Engineer: The target is the enterobacterial heat shock protein HslJ: MSSGKVSVKREQLEHHRFVLESVNGKTVTGPELSFGEDMMVSGKMCNQFTGEGKLSDGELKVKNLAMTRMMCADPQLNALDGTLSELFSKGAQVDLTANQLTLATAETTLMYKLADLAH

The starting binder is a nanobody: QVQLAETGGGLVQPGGARTLSCAASESISSIAIMGWYRQAPGKPRELVAEILGNGVPAYGDSLKGRFTISRDNAANTVNLQMNNLAPEDTALYYCNALSTRRGKFTDYWGQGTQVTVSS

The two are predicted to dock like this:
């Protein structure tokens, strides 16, 4: 049965915290992503960030993304600040299962796990 | 244009404490990042602490947990509590604001307030 595209709704994201598990299939530990009231975005790669999320037809863009300007010892995390900024600017396709959030562009796939899951 | 005014500098004994305040000409709730930098004679300007609009702080690694940045929305200030001060903390301390202007983030700087730690 063709029911058309089922887009993730903001209510499924708001007030949830996600922990990054991989970037393009490579395991990463530490980064986080949270959605707050009115799709406000916050989290960290190397640096902490906030921004104004805009979710439309399963695509997430983030406006006015602001990041702190510290340097991390881990150069992989430093690079991920730029990767995330670009992904949020271009707009990412959003897929959400019960415990996994995926943000994807043509170049980049970020896979997050819902932080509230039982151990 | 955001205007910033630092207060709270002065002479302090080693081991002492001091709170710096930065008042902004615009509501700090509309400013994406506020922060404190410092510059000692003959040294480059150093990022001390930042605070995002959502209240999440970030600190330079060399502070050893002695400094706390906070927002005071009622007073429209961002404060830097400095504890256990040492001679190496002697510097001109600058308030910084990263704010939007015409759709782009721009850094704004105060004139600085001197903190001098000497016995």
């Amino acid at each position: 049965m063709s029911s058309g595209k089922v887009s993730v709704k903001r209510e499924q994201l708001e007030h949830h915290r996600f922990v990054l598990e991989s970037v393009n299939g490579k395991t990463v530990t530490g980064p986080e992503l949270s959605f707050g009231e009115d799709m406000m975005v916050s989290g960290k790669m190397c640096n902490q960030f906030t921004g104004e999320g805009k979710l439309s037809d399963g695509e997430l863009k983030v406006k006015n993304l602001a990041m702190t300007r510290m340097m991390c010892a881990d150069p992989q995390l430093n690079a991920l600040d730029g990767t995330l900024s670009e992904l949020f600017s271009k707009g990412a396709q959003v897929d959400l299962t019960a415990n996994q959030l995926t943000l994807a562009t043509a170049e980049t796939t970020l896979m997050y796990k819902l932080a509230d899951l039982a151990h | 244009q955001v205007q910033l005014a630092e207060t709270g500098g002065g002479l302090v004994q080693p081991g002492g404490a001091r709170t710096l305040s930065c008042a902004a000409s615009e509501s700090i709730s509309s400013i994406a990042i506020m922060g404190w930098y410092r510059q000692a004679p003959g040294k480059p300007r150093e990022l001390v602490a930042e605070i995002l609009g959502n209240g999440v702080p970030a600190y330079g690694d060399s502070l050893k947990g002695r400094f706390t940045i906070s927002r005071d929305n009622a007073a429209n200030t961002v404060n830097l509590q400095m504890n256990n001060l040492a001679p190496e903390d002697t510097a001109l301390y600058y308030c910084n604001a990263l704010s939007t202007r015409r759709g782009k983030f721009t850094d704004y700087w105060g004139q600085g307030t001197q903190v001098t730690v000497s016995s």

Where do they meet?

Analyst: At target strand residues S42, Q48 to T50 and K63, and the loop from N64 to M70. The binder's CDR2 lies across target Q48 to T50 and T68 to M70, its CDR1 touches A66 and M67, and its CDR3 reaches N64 to A66 and R69. Numbering is sequential along each chain, not by an antibody scheme. All structures and binding effects here are computed, not measured.

Engineer: What does Y59F do?

Analyst: Y59 in CDR2 only grazes target M70. The substitution is predicted to be harmful. Phenylalanine grazes M70 too, so the contacts don't explain the cost of removing the hydroxyl.

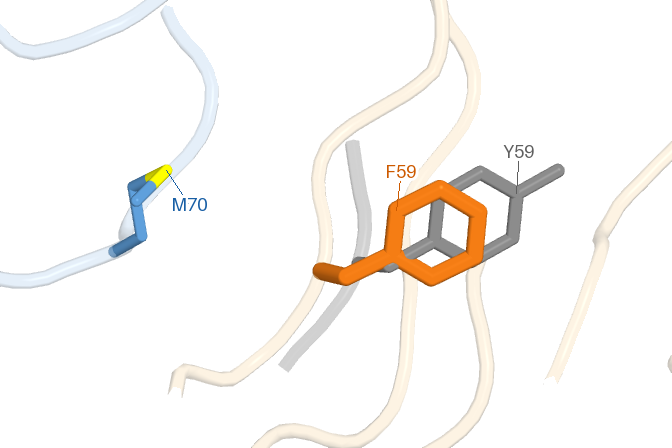
Y59F beside target M70, with the old side chain gray, the new one orange and the target blue. Dashes in these pictures mark polar contacts in a single prediction; the text counts only contacts that most of the models share.

Engineer: And T100I?

Analyst: T100 in CDR3 brushes target N64. The predicted effect is positive, and this mutant becomes the running best. Isoleucine rests against N64, so its larger nonpolar side chain probably fills space that threonine leaves open.

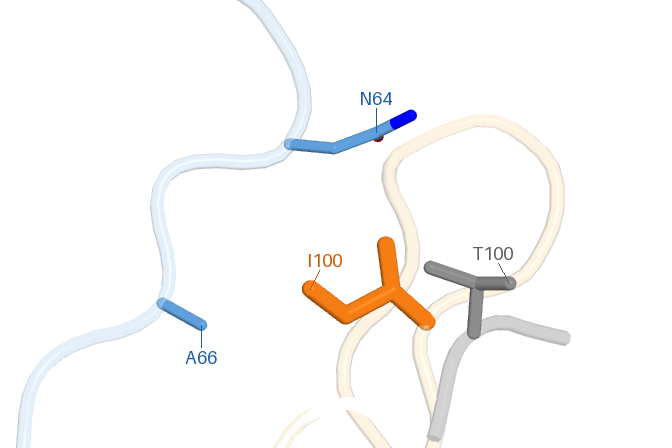
T100I with target N64 and A66.

Engineer: Keeping that, what about Y59G+N96L+L98P+G103D?

Analyst: In CDR3, N96 hydrogen-bonds to target R69, while L98 and G103 lightly touch target R69 and N64 respectively. Y59 grazes target M70. The set is predicted to be very harmful. No reliable pose emerges. Leucine cannot replace the hydrogen bond and proline may distort CDR3, but neither cause is isolated.

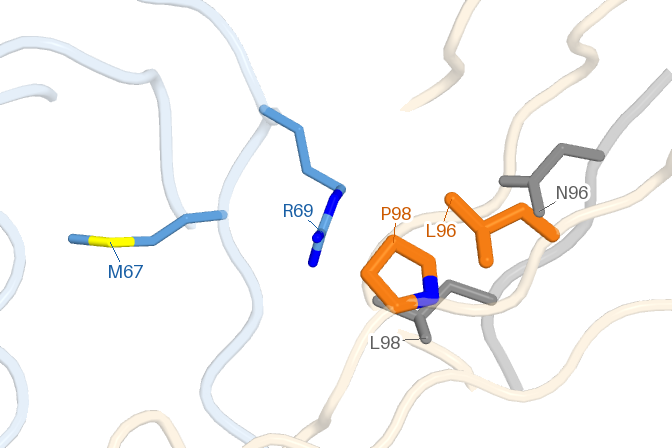
N96L and L98P with target M67 and R69.

Engineer: How does S30R+V56N+P57A+F105A fare?

Analyst: S30 in CDR1 has no stable contact. In CDR2, V56 leans on target Q48 and P57 skims it, while F105 in CDR3 covers target N64 to A66. The combination is predicted to be harmless, and the running best stays. N56 and the A57 backbone hydrogen-bond to Q48. The phenylalanine's contacts vanish, but binder I100 reaches A66 and the G103 backbone bonds to N64, so gains may offset losses.

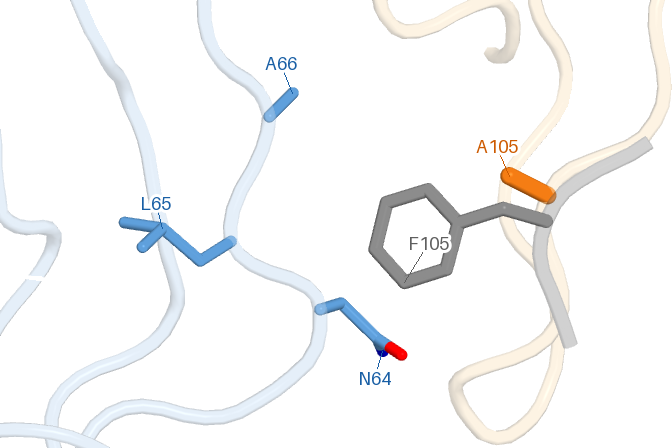
F105A with target N64, L65 and A66.

Engineer: What about E50W+N54Q+P57Q+F105R?

Analyst: E50 in CDR2 lies against target T68 and R69, forming a salt bridge with R69 and a hydrogen bond to its backbone. N54 meets target T50, P57 skims target Q48, and F105 covers target N64 to A66. The predicted effect is strongly negative. The binder cannot be placed with confidence. Replacing the arginine's acidic partner with a bulky ring is a plausible cause, though the other substitutions may contribute.

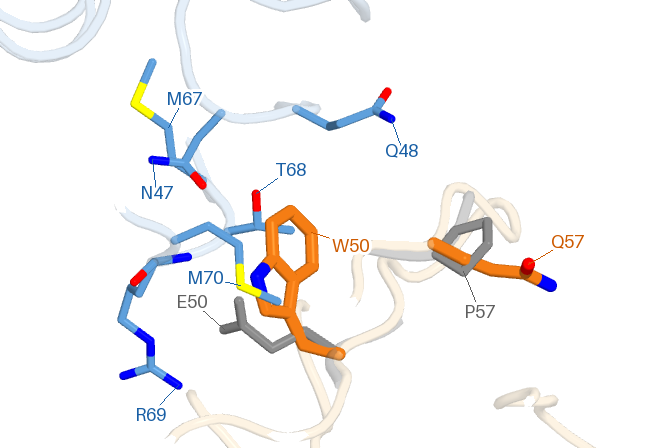
E50W and P57Q laid onto the earlier pose, near target Q48 and M67 to M70.

Engineer: And R102N alone?

Analyst: R102 in CDR3 makes no lasting contact with the target. The predicted effect is neutral, and the substitution is not kept. Asparagine finds no partner either, which probably explains why little changes.

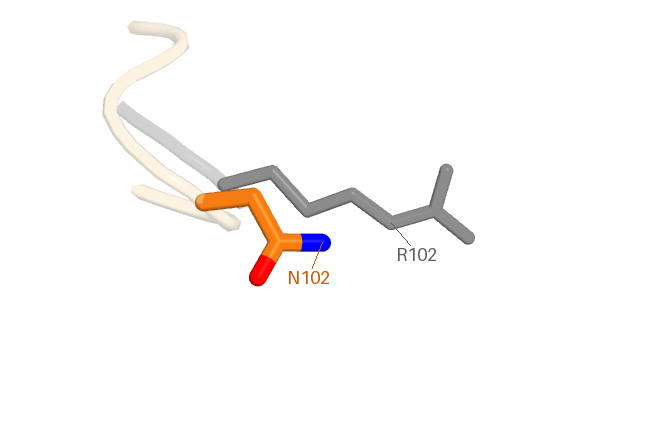
R102N, with no target residue close enough to draw.

Engineer: What happens with V56N+P57A+R102N+G103N?

Analyst: V56 and P57 sit by target Q48, R102 is free, and G103 brushes target N64. This mutant is predicted to be helpful and becomes the running best. N56 only grazes Q48, but the A57 backbone hydrogen-bonds to it, perhaps because alanine has the amide hydrogen that proline lacks. The backbones of binder N102 and N103 bond to N64, and N103 also bonds to that residue's backbone. Binder I100 gains target A66, while F105 eases off target L65. The new hydrogen bonds probably help, although no single substitution can take the credit.

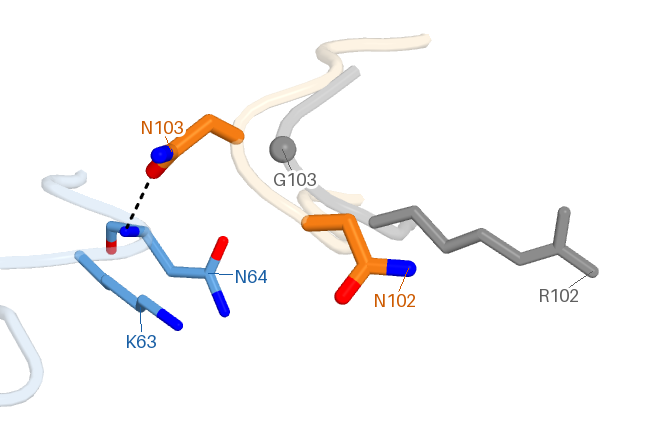
G103N and R102N with target K63 and N64.

Engineer: From there, what does N56S+L98F+I100T+D107I do?

Analyst: D107 in CDR3 forms a salt bridge with target R69, which L98 skims. I100 rests on target N64 and A66, and N56 grazes target Q48. The predicted effect is large and negative. S56 settles against Q48, F98 against R69, and T100 hydrogen-bonds to the N64 backbone while losing A66. R69 loses both that salt bridge and its bond to binder N96, which the added packing apparently cannot repay.

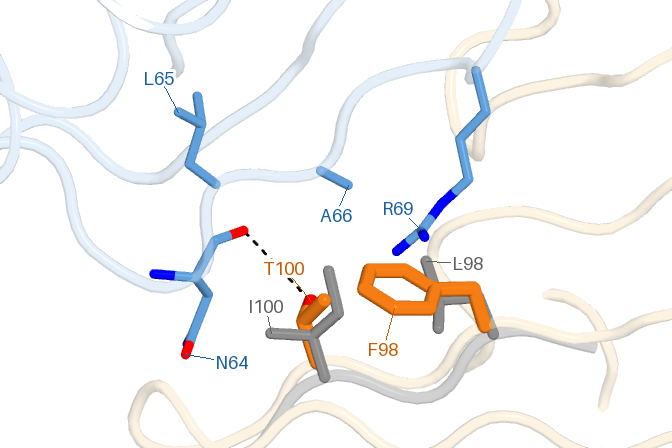
I100T and L98F with target N64 to A66 and R69.

Engineer: How about N103Y?

Analyst: N103 hydrogen-bonds with target N64. Tyrosine there is predicted to be harmful. It holds no steady contact, binder N102 loses its bond to N64, and I100 leaves target A66. Binder F105 returns to target N64 through A66, but that seems a poor exchange for the hydrogen bonds.

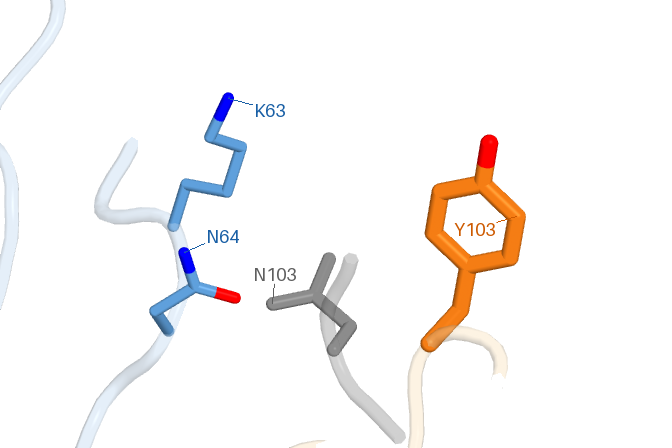
N103Y with target K63 and N64.

Engineer: And A32V?

Analyst: A32 in CDR1 just reaches target A66. The predicted effect is negative. Valine makes fuller contact with A66, yet binder N102 loses its bond to target N64. The extra bulk may nudge CDR3 out of position.

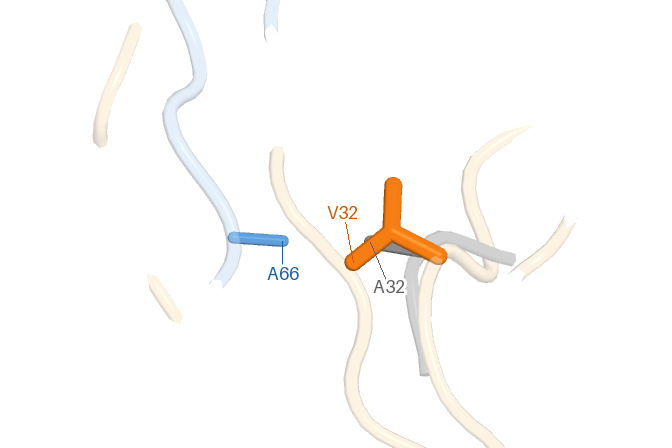
A32V beside target A66.

Engineer: What about A57Q+N96W+F105W+D107Q?

Analyst: N96 and D107 are polar partners of target R69, the A57 backbone bonds to target Q48, and F105 brushes target L65. Together these are predicted to be very harmful. Q57 keeps the backbone bond, and W105 adds a bond to the L65 backbone. However, W96 merely lies against R69 and Q107 hardly reaches it. Stripping polar partners from a charged side chain is the likely cost.

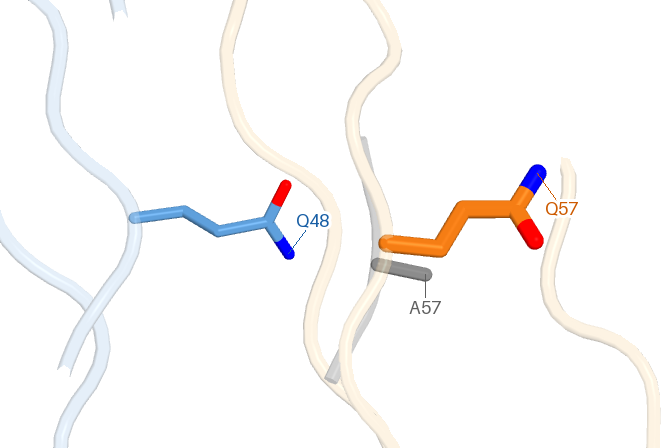
A57Q beside target Q48.

Engineer: What does D107Y do by itself?

Analyst: D107 pairs its negative charge with target R69. The predicted effect is strongly negative. Tyrosine only grazes the arginine, and the salt bridge is gone. As a lone substitution, this points to the charge pair as important, and it fits the other mutants that replace the aspartate.

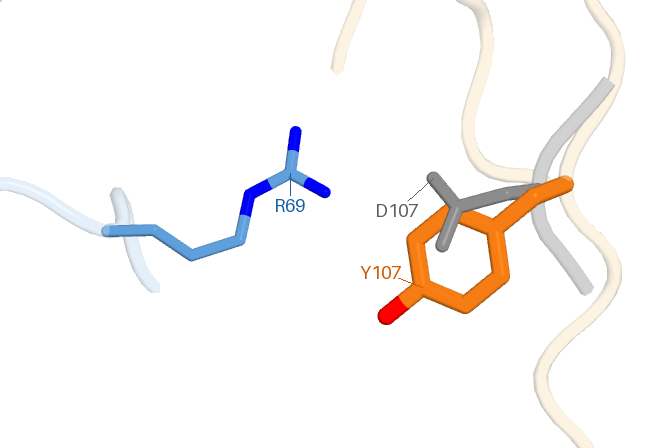
D107Y beside target R69.

Engineer: And N103H?

Analyst: N103, again, bonds with target N64. Histidine is predicted to be harmful. It touches target K63 and N64 only lightly, and binder N102 also loses its bond. As with tyrosine, a ring seems unable to support the arrangement that the compact asparagine allows.

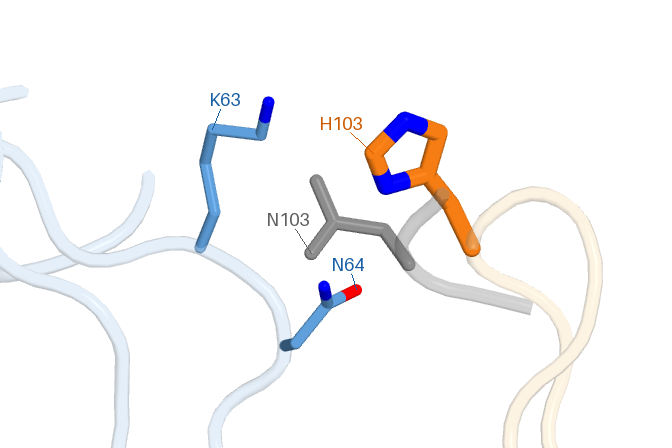
N103H with target K63 and N64.

Engineer: How does I33K+A57Q+L98K+D107Q fare?

Analyst: I33 in CDR1 sits on target A66 and M67, A57 bonds to target Q48, L98 skims target R69, and D107 pairs with that arginine. The mutant is predicted to be very harmful. It adopts a different pose, with both lysines forming salt bridges to target D95, Q57 brushing target Q100, and Q107 meeting target G4 to V6. Adding positive charge while removing an acid probably makes this face a poor match for R69.

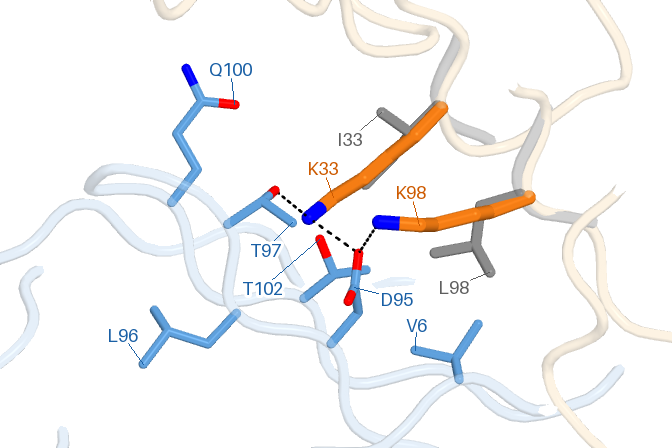
I33K and L98K near target V6, D95 and T97, with the old binder laid onto the new pose.

Engineer: What about G53V+N56A+I100V+F105K?

Analyst: G53 in CDR2 has no stable contact, N56 and F105 graze target Q48 and L65 respectively, and I100 rests on target N64 and A66. The set is predicted to be harmless and is not carried forward. V100 keeps both contacts, A56 and K105 remain peripheral, and V53 brushes target T50. Binder I33 gains some packing while E50 and L52 lose some. The main polar contacts survive, which may explain the tolerance.

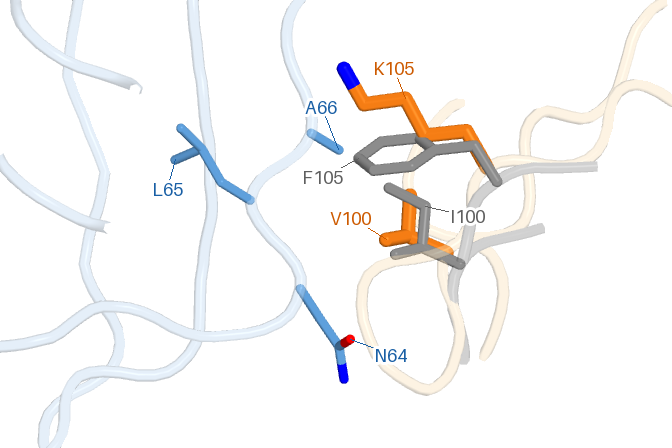
I100V and F105K with target N64, L65 and A66.

Engineer: And L52M+N56K+N102G+F105L?

Analyst: L52 in CDR2 nestles among target Q48, F49, T50, A66 and T68. N102 bonds to target N64, while N56 and F105 graze target Q48 and L65. The predicted effect is large and negative. M52 keeps all but A66, K56 leans on Q48, and L105 takes up A66 as binder I100 leaves it. G102 loses contact, binder N103 loses its backbone bond to N64, and N54 leaves T50. Glycine may loosen CDR3, but the causes cannot be separated.

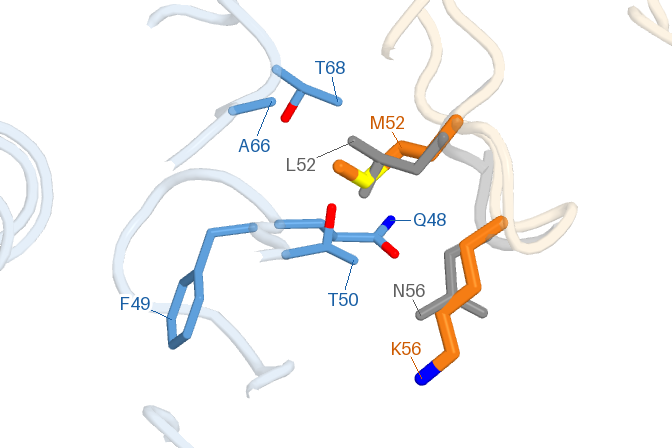
L52M and N56K with target Q48 to T50, A66 and T68.

Engineer: Which design is best overall?

Analyst: The one carrying V56N+P57A+T100I+R102N+G103N, which is predicted to be far better than the start and has a confidently modelled interface: QVQLAETGGGLVQPGGARTLSCAASESISSIAIMGWYRQAPGKPRELVAEILGNGNAAYGDSLKGRFTISRDNAANTVNLQMNNLAPEDTALYYCNALSIRNNKFTDYWGQGTQVTVSS

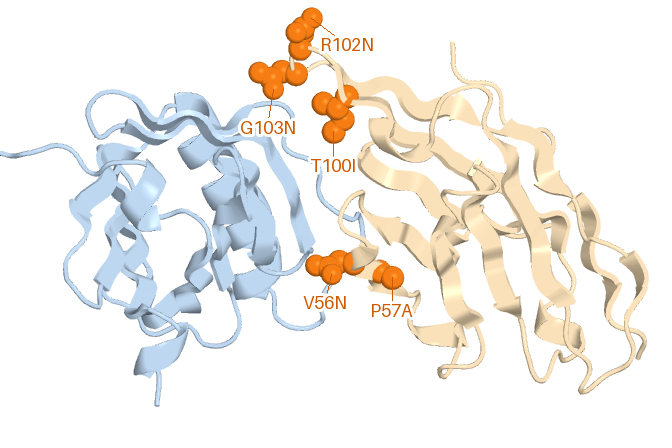
The final complex, with the target pale blue, the binder pale orange and side chains that differ from the start as orange spheres.

Engineer: So what does this target want from a binder?

Analyst: The predictions favor acidic and polar partners around target R69: salt bridges from binder E50 and D107, and hydrogen bonds from N96 and framework Y37. The evidence is clearest for D107, the only one changed alone.

At target N64, they favor hydrogen bonds from binder positions 102 and 103, with asparagine at 103 and a branched nonpolar residue, isoleucine or perhaps valine, at 100. Nonpolar packing comes from binder I33 on target A66 and M67, L52 between the target's strand and loop, and L47 and A58 on target M70. The backbone of binder A57 bonds to target Q48, while binder positions 56 and 105 appear more permissive.

The predictions argue against removing the acids or adding lysines near target R69, placing rings at binder position 103, enlarging A32 to valine, or dropping the Y59 hydroxyl. Above all, they favor keeping the polar contacts to target R69 and N64 over trading them for extra packing.